The starting design is a 113-residue nanobody that sits against a helical surface of a STAS/SEC14 domain-containing protein from Polyangium.

Target sequence: MAGPTPGQRRQFGEQVAWTEAPNLFGMRLSGKVDGPSLGELVAYQVSFSAGKDHIFVLCDLSAVTGATIEARRVLQETRHTTAITHVCFGAKFTTRIFAEMVVRAARILGSSQPDMQILFFSTEAEARAYIAHARPPRRARRP

Starting binder sequence: QVQLQESGGGLVQPGGSLRLSCAASGTIASIEVVGWYRQAPGKERELVASIFSDGVTRYAESVEGRFTISRDNVKNTLYLQMNSLKPEDTAMYYCRDVWGDSWGQGTQVTVSS

Structure prediction before any mutation:
């Protein structure tokens, strides 16, 4: 079993996050995701994304069993300055529906926010293969 | 508070079809995501089909291609058309607001030869 090649890992309750330079933020969510833990994790994500045009968020959802109303609110109310592609894997059907609803709600508010996308794959290998083939937004913007 | 009531269950042979109905006491179109769950004996309830307020549908892999969820906003009713039924589809079926916290009585579907 191949593990990820993580940057610095941080833990927020049962939730784990890490970074992979230059533009991948990883997370593994487990159990019933609570508001305070998710809020701290999202703050780390926002910090990582600062000053970037686009990031990938690699989401391991295989161990998620639910989320509190406060956790839902954290995701819906977080404002981003960076375009985000969420690349999720291992989600049960119900978990996928929750995640999809959150992204749909964010799009309603998104006239002042960058694009948000969410994609679902069965395995981490498939998710990472997608990221490897994806073209990020322009790097040629710098002279 | 929207109350949802399931009906249309019954006994059917493998390969058969049933259509379940879910009547709402309030406006079903105002619910962001509504869906059908099922619970087989000794198992946890599982979501099998959902429909978003914009009409997009999603299905669990175990029922995709066989089940169709639909919503009639005029009649204020949610439907589940179940085709090509298998014994493993035997369960109590519930309709519910996906974010809700209460369950109706459900309607029993039994697939047996």
């Amino acid at each position: 079993m191949a593990g990820p090649t993580p940057g610095q890992r941080r833990q927020f309750g049962e939730q784990v996050a890490w970074t992979e330079a230059p533009n991948l933020f990883g997370m593994r969510l487990s159990g019933k995701v609570d508001g305070p833990s998710l809020g701290e994790l999202v703050a780390y994500q926002v910090s990582f994304s600062a000053g970037k045009d686009h990031i990938f968020v690699l989401c391991d959802l295989s161990a998620v069993t639910g989320a509190t109303i406060e956790a839902r609110r954290v995701l819906q109310e977080t404002r981003h300055t960076t375009a985000i592609t969420h690349v999720c894997f291992g989600a049960k059907f119900t978990t996928r529906i929750f995640a999809e609803m959150v992204v749909r709600a964010a799009r309603i508010l998104g006239s002042s926010q960058p694009d948000m996308q969410i994609l679902f794959f069965s395995t981490e290998a498939e998710a990472r293969a997608y990221i490897a083939h994806a073209r990020p937004p322009r790097r040629a913007r710098r002279p | 508070q929207v109350q949802l009531q399931e009906s249309g269950g019954g006994l059917v042979q493998p390969g058969g079809s049933l259509r379940l109905s879910c009547a709402a006491s309030g406006t079903i179109a105002s619910i962001e995501v509504v869906g059908w769950y099922r619970q087989a004996p000794g198992k946890e309830r599982e979501l099998v089909a959902s429909i978003f307020s914009d009409g997009v549908t999603r299905y669990a892999e175990s029922v995709e291609g066989r089940f169709t969820i639909s919503r009639d906003n005029v009649k204020n009713t949610l439907y589940l058309q179940m085709n090509s039924l298998k014994p493993e589809d035997t369960a109590m079926y519930y309709c519910r607001d996906v974010w809700g916290d209460s369950w109706g009585q459900g309607t029993q579907v039994t697939v047996s030869s």

Numbering runs sequentially along each chain and follows no antibody scheme. All structures here are computed, and each effect on binding comes from calculation rather than experiment.

The binder's CDR2 lies across the target's F93, I97, E100, M101 and R104, with framework residues L47 and A60 also resting on F93. CDR1 reaches the target's R72 and M101, and CDR3 meets those two and F98. Each candidate is compared with the parent, the best design up to that point.

## Candidate 1: R58→F

Binder R58, in CDR2, packs against target F93 and I97 and forms a salt bridge with E100, close to the like charges of R96 and R104. If R58→F is introduced, the predicted verdict for binding is essentially no change, and the parent stays. The binder adopts a different pose, with F58 against target M101, so this tie says little about phenylalanine in the original site.

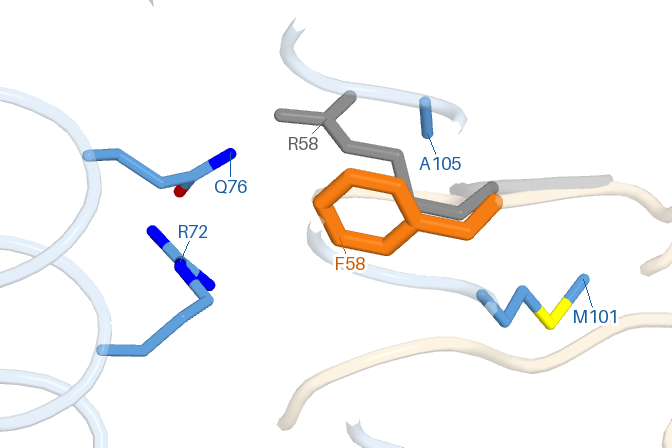
R58→F near target R72, Q76, M101 and A105, with the old binder laid onto the new pose, the old side chain gray, the new one orange and target residues blue. Here and below, any dashes link polar atoms that lie close in one sampled model; the text goes by what most predictions agree on, which may be fewer bonds.

## Candidate 2: R58→S and W99→L

R58→S shortens the same arginine, while W99→L replaces the CDR3 ring that lies against target R72, F98 and M101. Assuming the binder acquires both, the complex is predicted to be less stable, and the pair is dropped. No reliable pose emerges. Smaller side chains may leave gaps, but their separate effects are unknown.

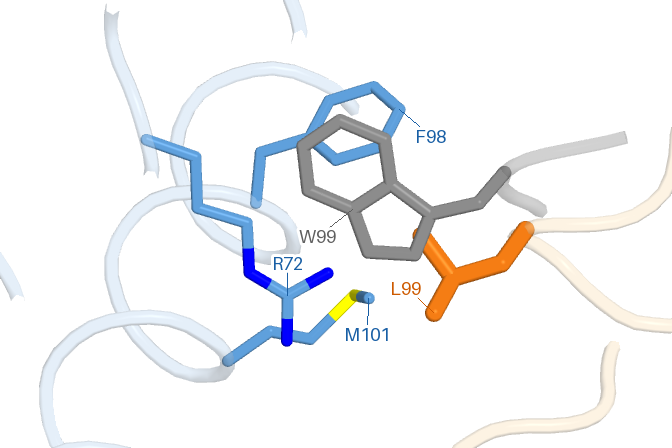
W99→L with target R72, F98 and M101.

## Candidate 3: F52→G and D54→S

In CDR2, binder F52 contacts target I97, E100, M101 and R104, and binder D54 pairs with the charge of R104. With F52→G and D54→S, predicted binding moves sharply downward, so neither is kept. The binder cannot be placed with confidence. Losing a broad aromatic surface, a salt bridge or both could be responsible.

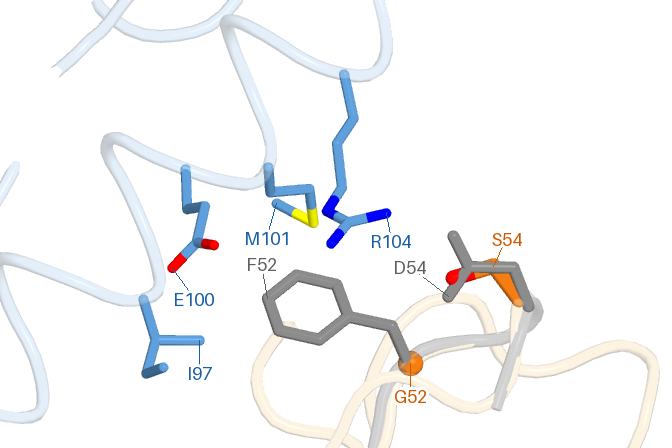
F52→G and D54→S laid onto the parent's pose, with target I97, E100, M101 and R104.

## Candidate 4: E32→I

Binder E32, in CDR1, forms a salt bridge with target R72 and leans on M101. Due to E32→I, the modelled interaction is reinforced, and this candidate becomes the parent.

I32 gives up the bridge and packs against target M101 and A105, suggesting that nonpolar surface serves better here than charge. Other contacts shift too. Binder D54 gains packing on target R104 as V56 loses it, V98 reaches M101, and W99 exchanges F98 for Q76.

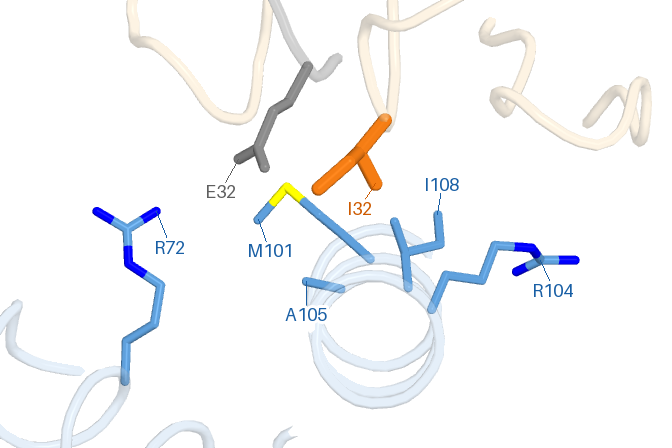
E32→I with target R72, M101, R104, A105 and I108.

## Candidate 5: V98→Y

Binder V98, in CDR3, now rests on target M101. Introduce V98→Y and what you get is a predicted decline in binding, so valine stays. Despite its size, Y98 only grazes M101. The long ring probably cannot settle where the compact valine fits.

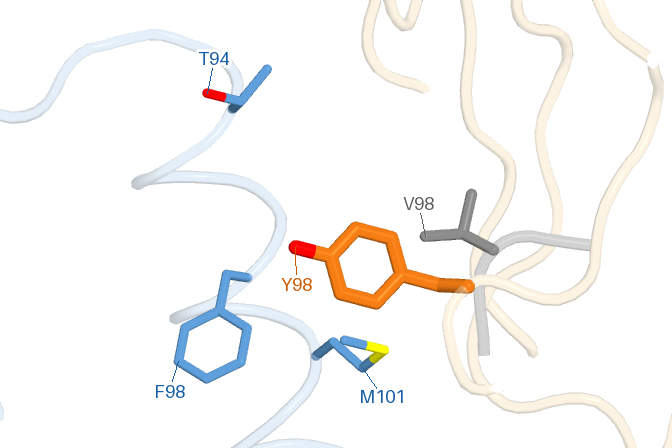
V98→Y with target T94, F98 and M101.

## Candidate 6: Y59→E

Binder Y59, in CDR2, makes only glancing contact with target F93. Y59→E is likely an improvement, according to the calculation, and joins I32 in the parent. E59 touches F93 just as lightly, so the contacts do not explain the gain.

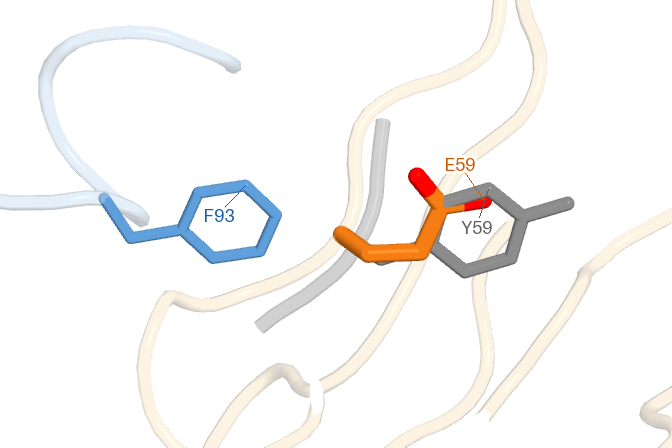
Y59→E with target F93.

## Candidate 7: F52→N

F52→N puts a small amide in place of the binder's ring over target I97, E100, M101 and R104. If it is introduced, the predicted verdict is severe impairment, and F52 is retained. No dependable pose is found. This single substitution shows that the position matters in itself, probably because the ring covers nonpolar surface that asparagine cannot.

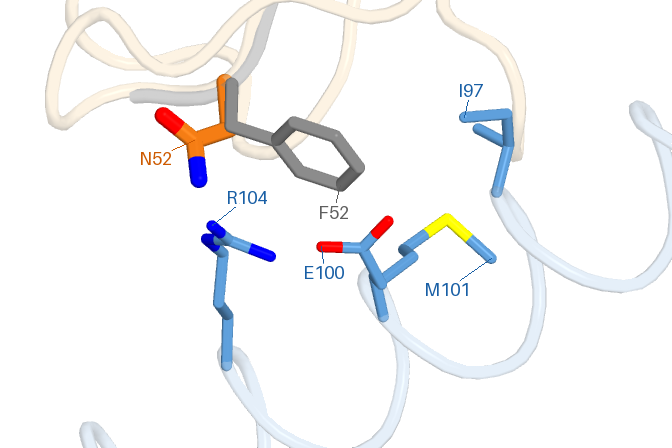
F52→N laid onto the parent's pose, with target I97, E100, M101 and R104.

## Candidate 8: R58→M and E59→Y

Binder R58 now packs on target F93, R96 and I97 while bridging to E100, and its neighbour E59 skims F93. Assuming the binder acquires R58→M and E59→Y, the computed complex is far less stable, and the parent stands. The pose becomes uncertain. Methionine cannot form the salt bridge, but tyrosine also reverses an earlier gain, so neither alone can be blamed.

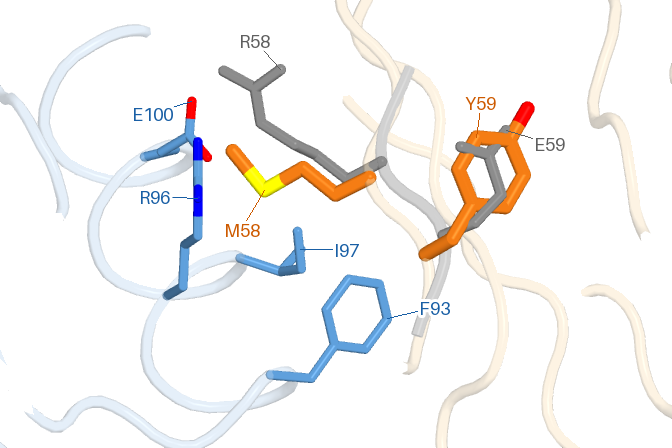
R58→M and E59→Y laid onto the parent's pose, with target F93, R96, I97 and E100.

## Candidate 9: W99→E

Binder W99 spreads over target R72, Q76, M101 and A105 in this parent. With W99→E, predicted binding moves neither clearly up nor down, and tryptophan stays. E99 contacts only target M101, and binder V98 loses its own contact with that residue. The ring's broad coverage appears dispensable here, though the contacts do not show why.

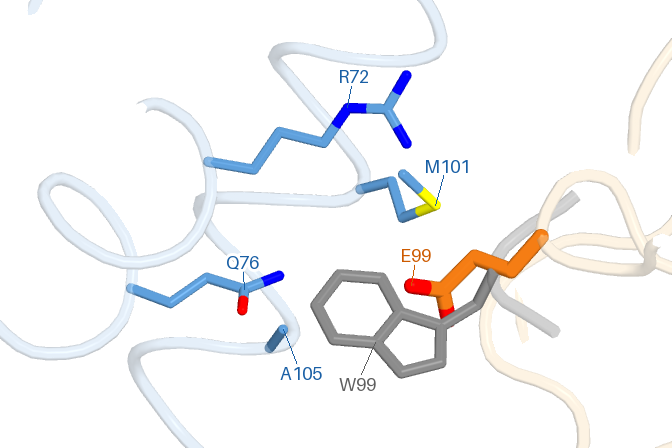
W99→E with target R72, Q76, M101 and A105.

## Candidate 10: V33→P and R58→S

Binder V33, in CDR1, touches target M101, while R58 lies along F93, R96 and I97 and pairs with E100. Due to V33→P and R58→S together, the predicted interaction is badly undermined, and both are discarded. There is no trustworthy pose to inspect. Proline may distort the backbone, and serine is too short to replace arginine's contacts; either could contribute.

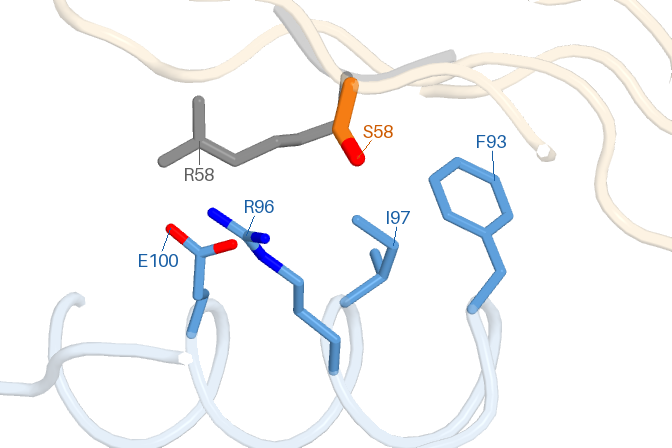
R58→S laid onto the parent's pose, with target F93, R96, I97 and E100.

## Candidate 11: I32→S and F52→V

Binder I32 sits on target M101 and A105, and binder F52 spans I97, E100, M101 and R104. Introduce I32→S and F52→V and what you get is a steep predicted decline, leaving the parent in place. The model settles on no convincing pose. Both substitutions remove nonpolar bulk around M101, a plausible cause, although their shares cannot be separated.

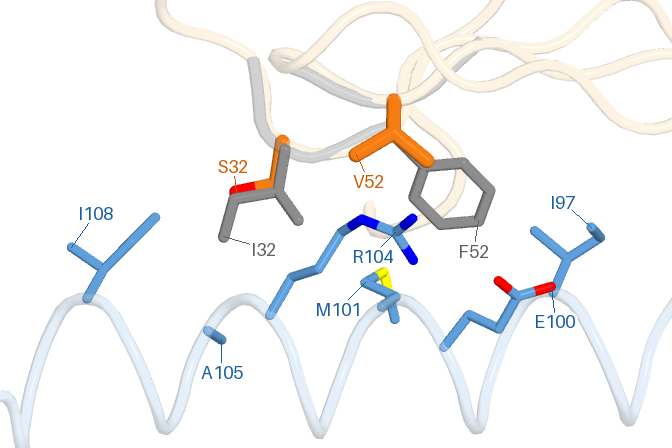
I32→S and F52→V laid onto the parent's pose, with target I97, E100, M101, R104, A105 and I108.

## Candidate 12: R58→E

R58→E reverses the binder charge that pairs with target E100 and lies near R96 and R104. It is likely a major setback for computed binding and is not kept.

E58 still packs on target F93 and I97 and even bridges to R96, but it now sits near the negative E100. In this pose, complementing E100 seems to matter more than complementing R96. Phenylalanine tolerated the loss of that bridge only in a different pose.

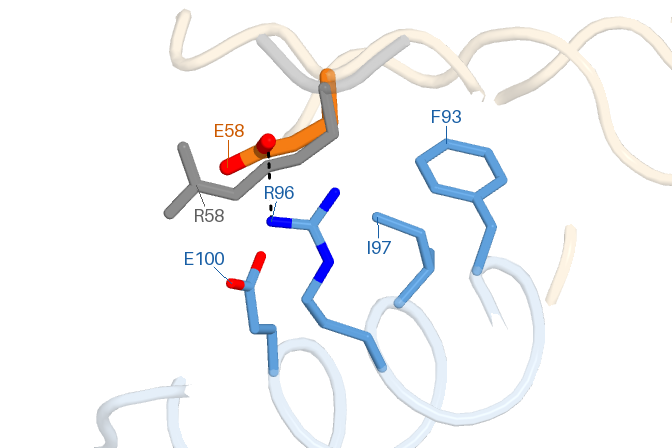
R58→E with target F93, R96, I97 and E100.

## Candidate 13: V33→A and V56→T

Binder V33 packs on target M101, while V56, in CDR2, scarcely reaches R104. If V33→A and V56→T are introduced, the predicted verdict is improvement, and the pair enters the parent.

A33 keeps the M101 contact, and T56 forms a hydrogen bond with target R104. Binder V98 also gains target I97, and W99 regains F98. Threonine adds a hydroxyl to a valine-like shape, and alanine may allow closer seating, but the gain can be credited only to the pair.

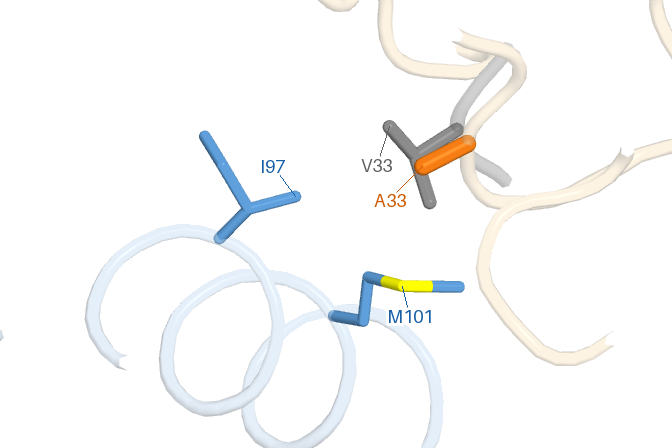
V33→A with target I97 and M101.

## Candidate 14: D54→L

Binder D54 both packs against target R104 and forms a salt bridge with it. Assuming the binder acquires D54→L, the complex is expected to be much less stable, so aspartate stays. No well-defined pose results. Leucine offers arginine no opposite charge, which suggests that the bridge is an important anchor.

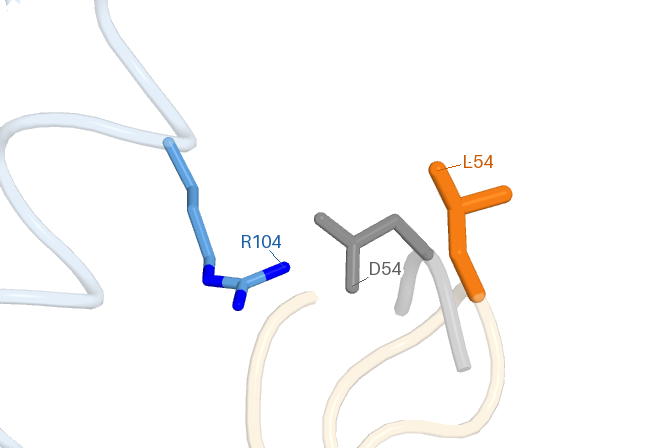
D54→L with target R104.

## Candidate 15: I32→F

Binder I32 now contacts target M101, A105 and I108. With I32→F, the predicted direction for binding is downward, and isoleucine is retained.

F32 keeps those partners and adds target L109. Binder L47 gains target T94, and W99 gains a backbone hydrogen bond with R72, but T56 loses its hydrogen bond to R104. The larger ring may shift the binder enough to disturb CDR2, outweighing the added contacts.

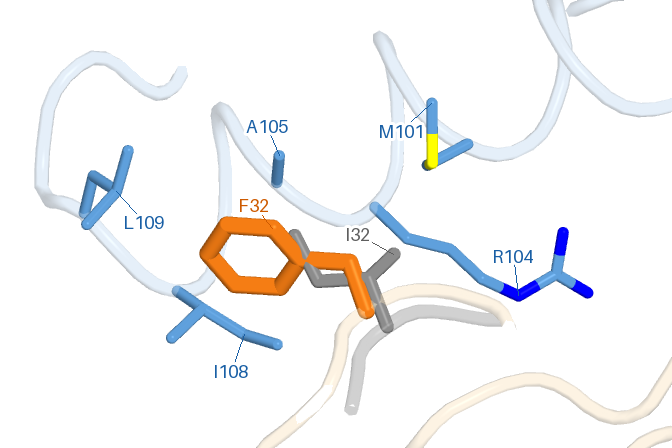
I32→F with target M101, R104, A105, I108 and L109.

## What the target asks of a binder

The best design is candidate 13, which carries E32→I, V33→A, V56→T and Y59→E. Its modelled interface is confident, and its predicted binding is far better than that of the starting design.

Final binder sequence: QVQLQESGGGLVQPGGSLRLSCAASGTIASIIAVGWYRQAPGKERELVASIFSDGTTREAESVEGRFTISRDNVKNTLYLQMNSLKPEDTAMYYCRDVWGDSWGQGTQVTVSS

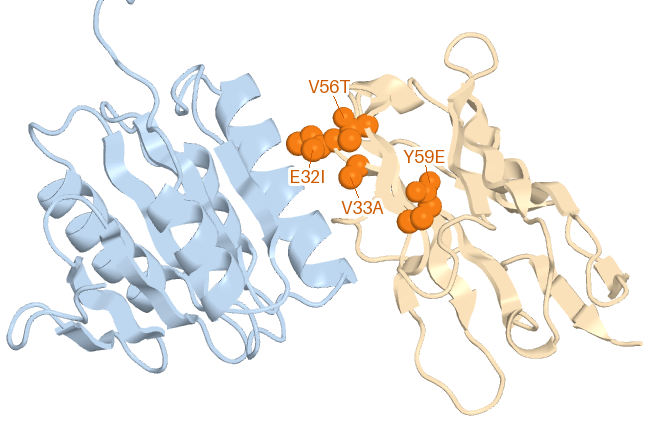
The whole final complex, with the target pale blue, the binder pale orange and the side chains that differ from the start as orange spheres.

The predictions favor a binder that covers the target's nonpolar surface around I97 and M101 and complements the charges beside it. CDR2 appears to carry much of this interface, with an aromatic F52 over the nonpolar patch, an acidic D54 paired with target R104, and a basic R58 paired with target E100.

Around that core, they favor a medium-sized hydrophobic residue at binder position 32, facing target M101, A105 and I108, and a compact valine at 98. A33 and the hydrogen-bonding T56 are favored as a pair. Glutamate is preferred to tyrosine at 59 for no evident reason, while position 99 accepts tryptophan or glutamate about equally.

The changes to avoid, on these predictions, are shrinking F52, making position 54 hydrophobic, reversing the charge at 58, and placing bulky rings at 32 or 98.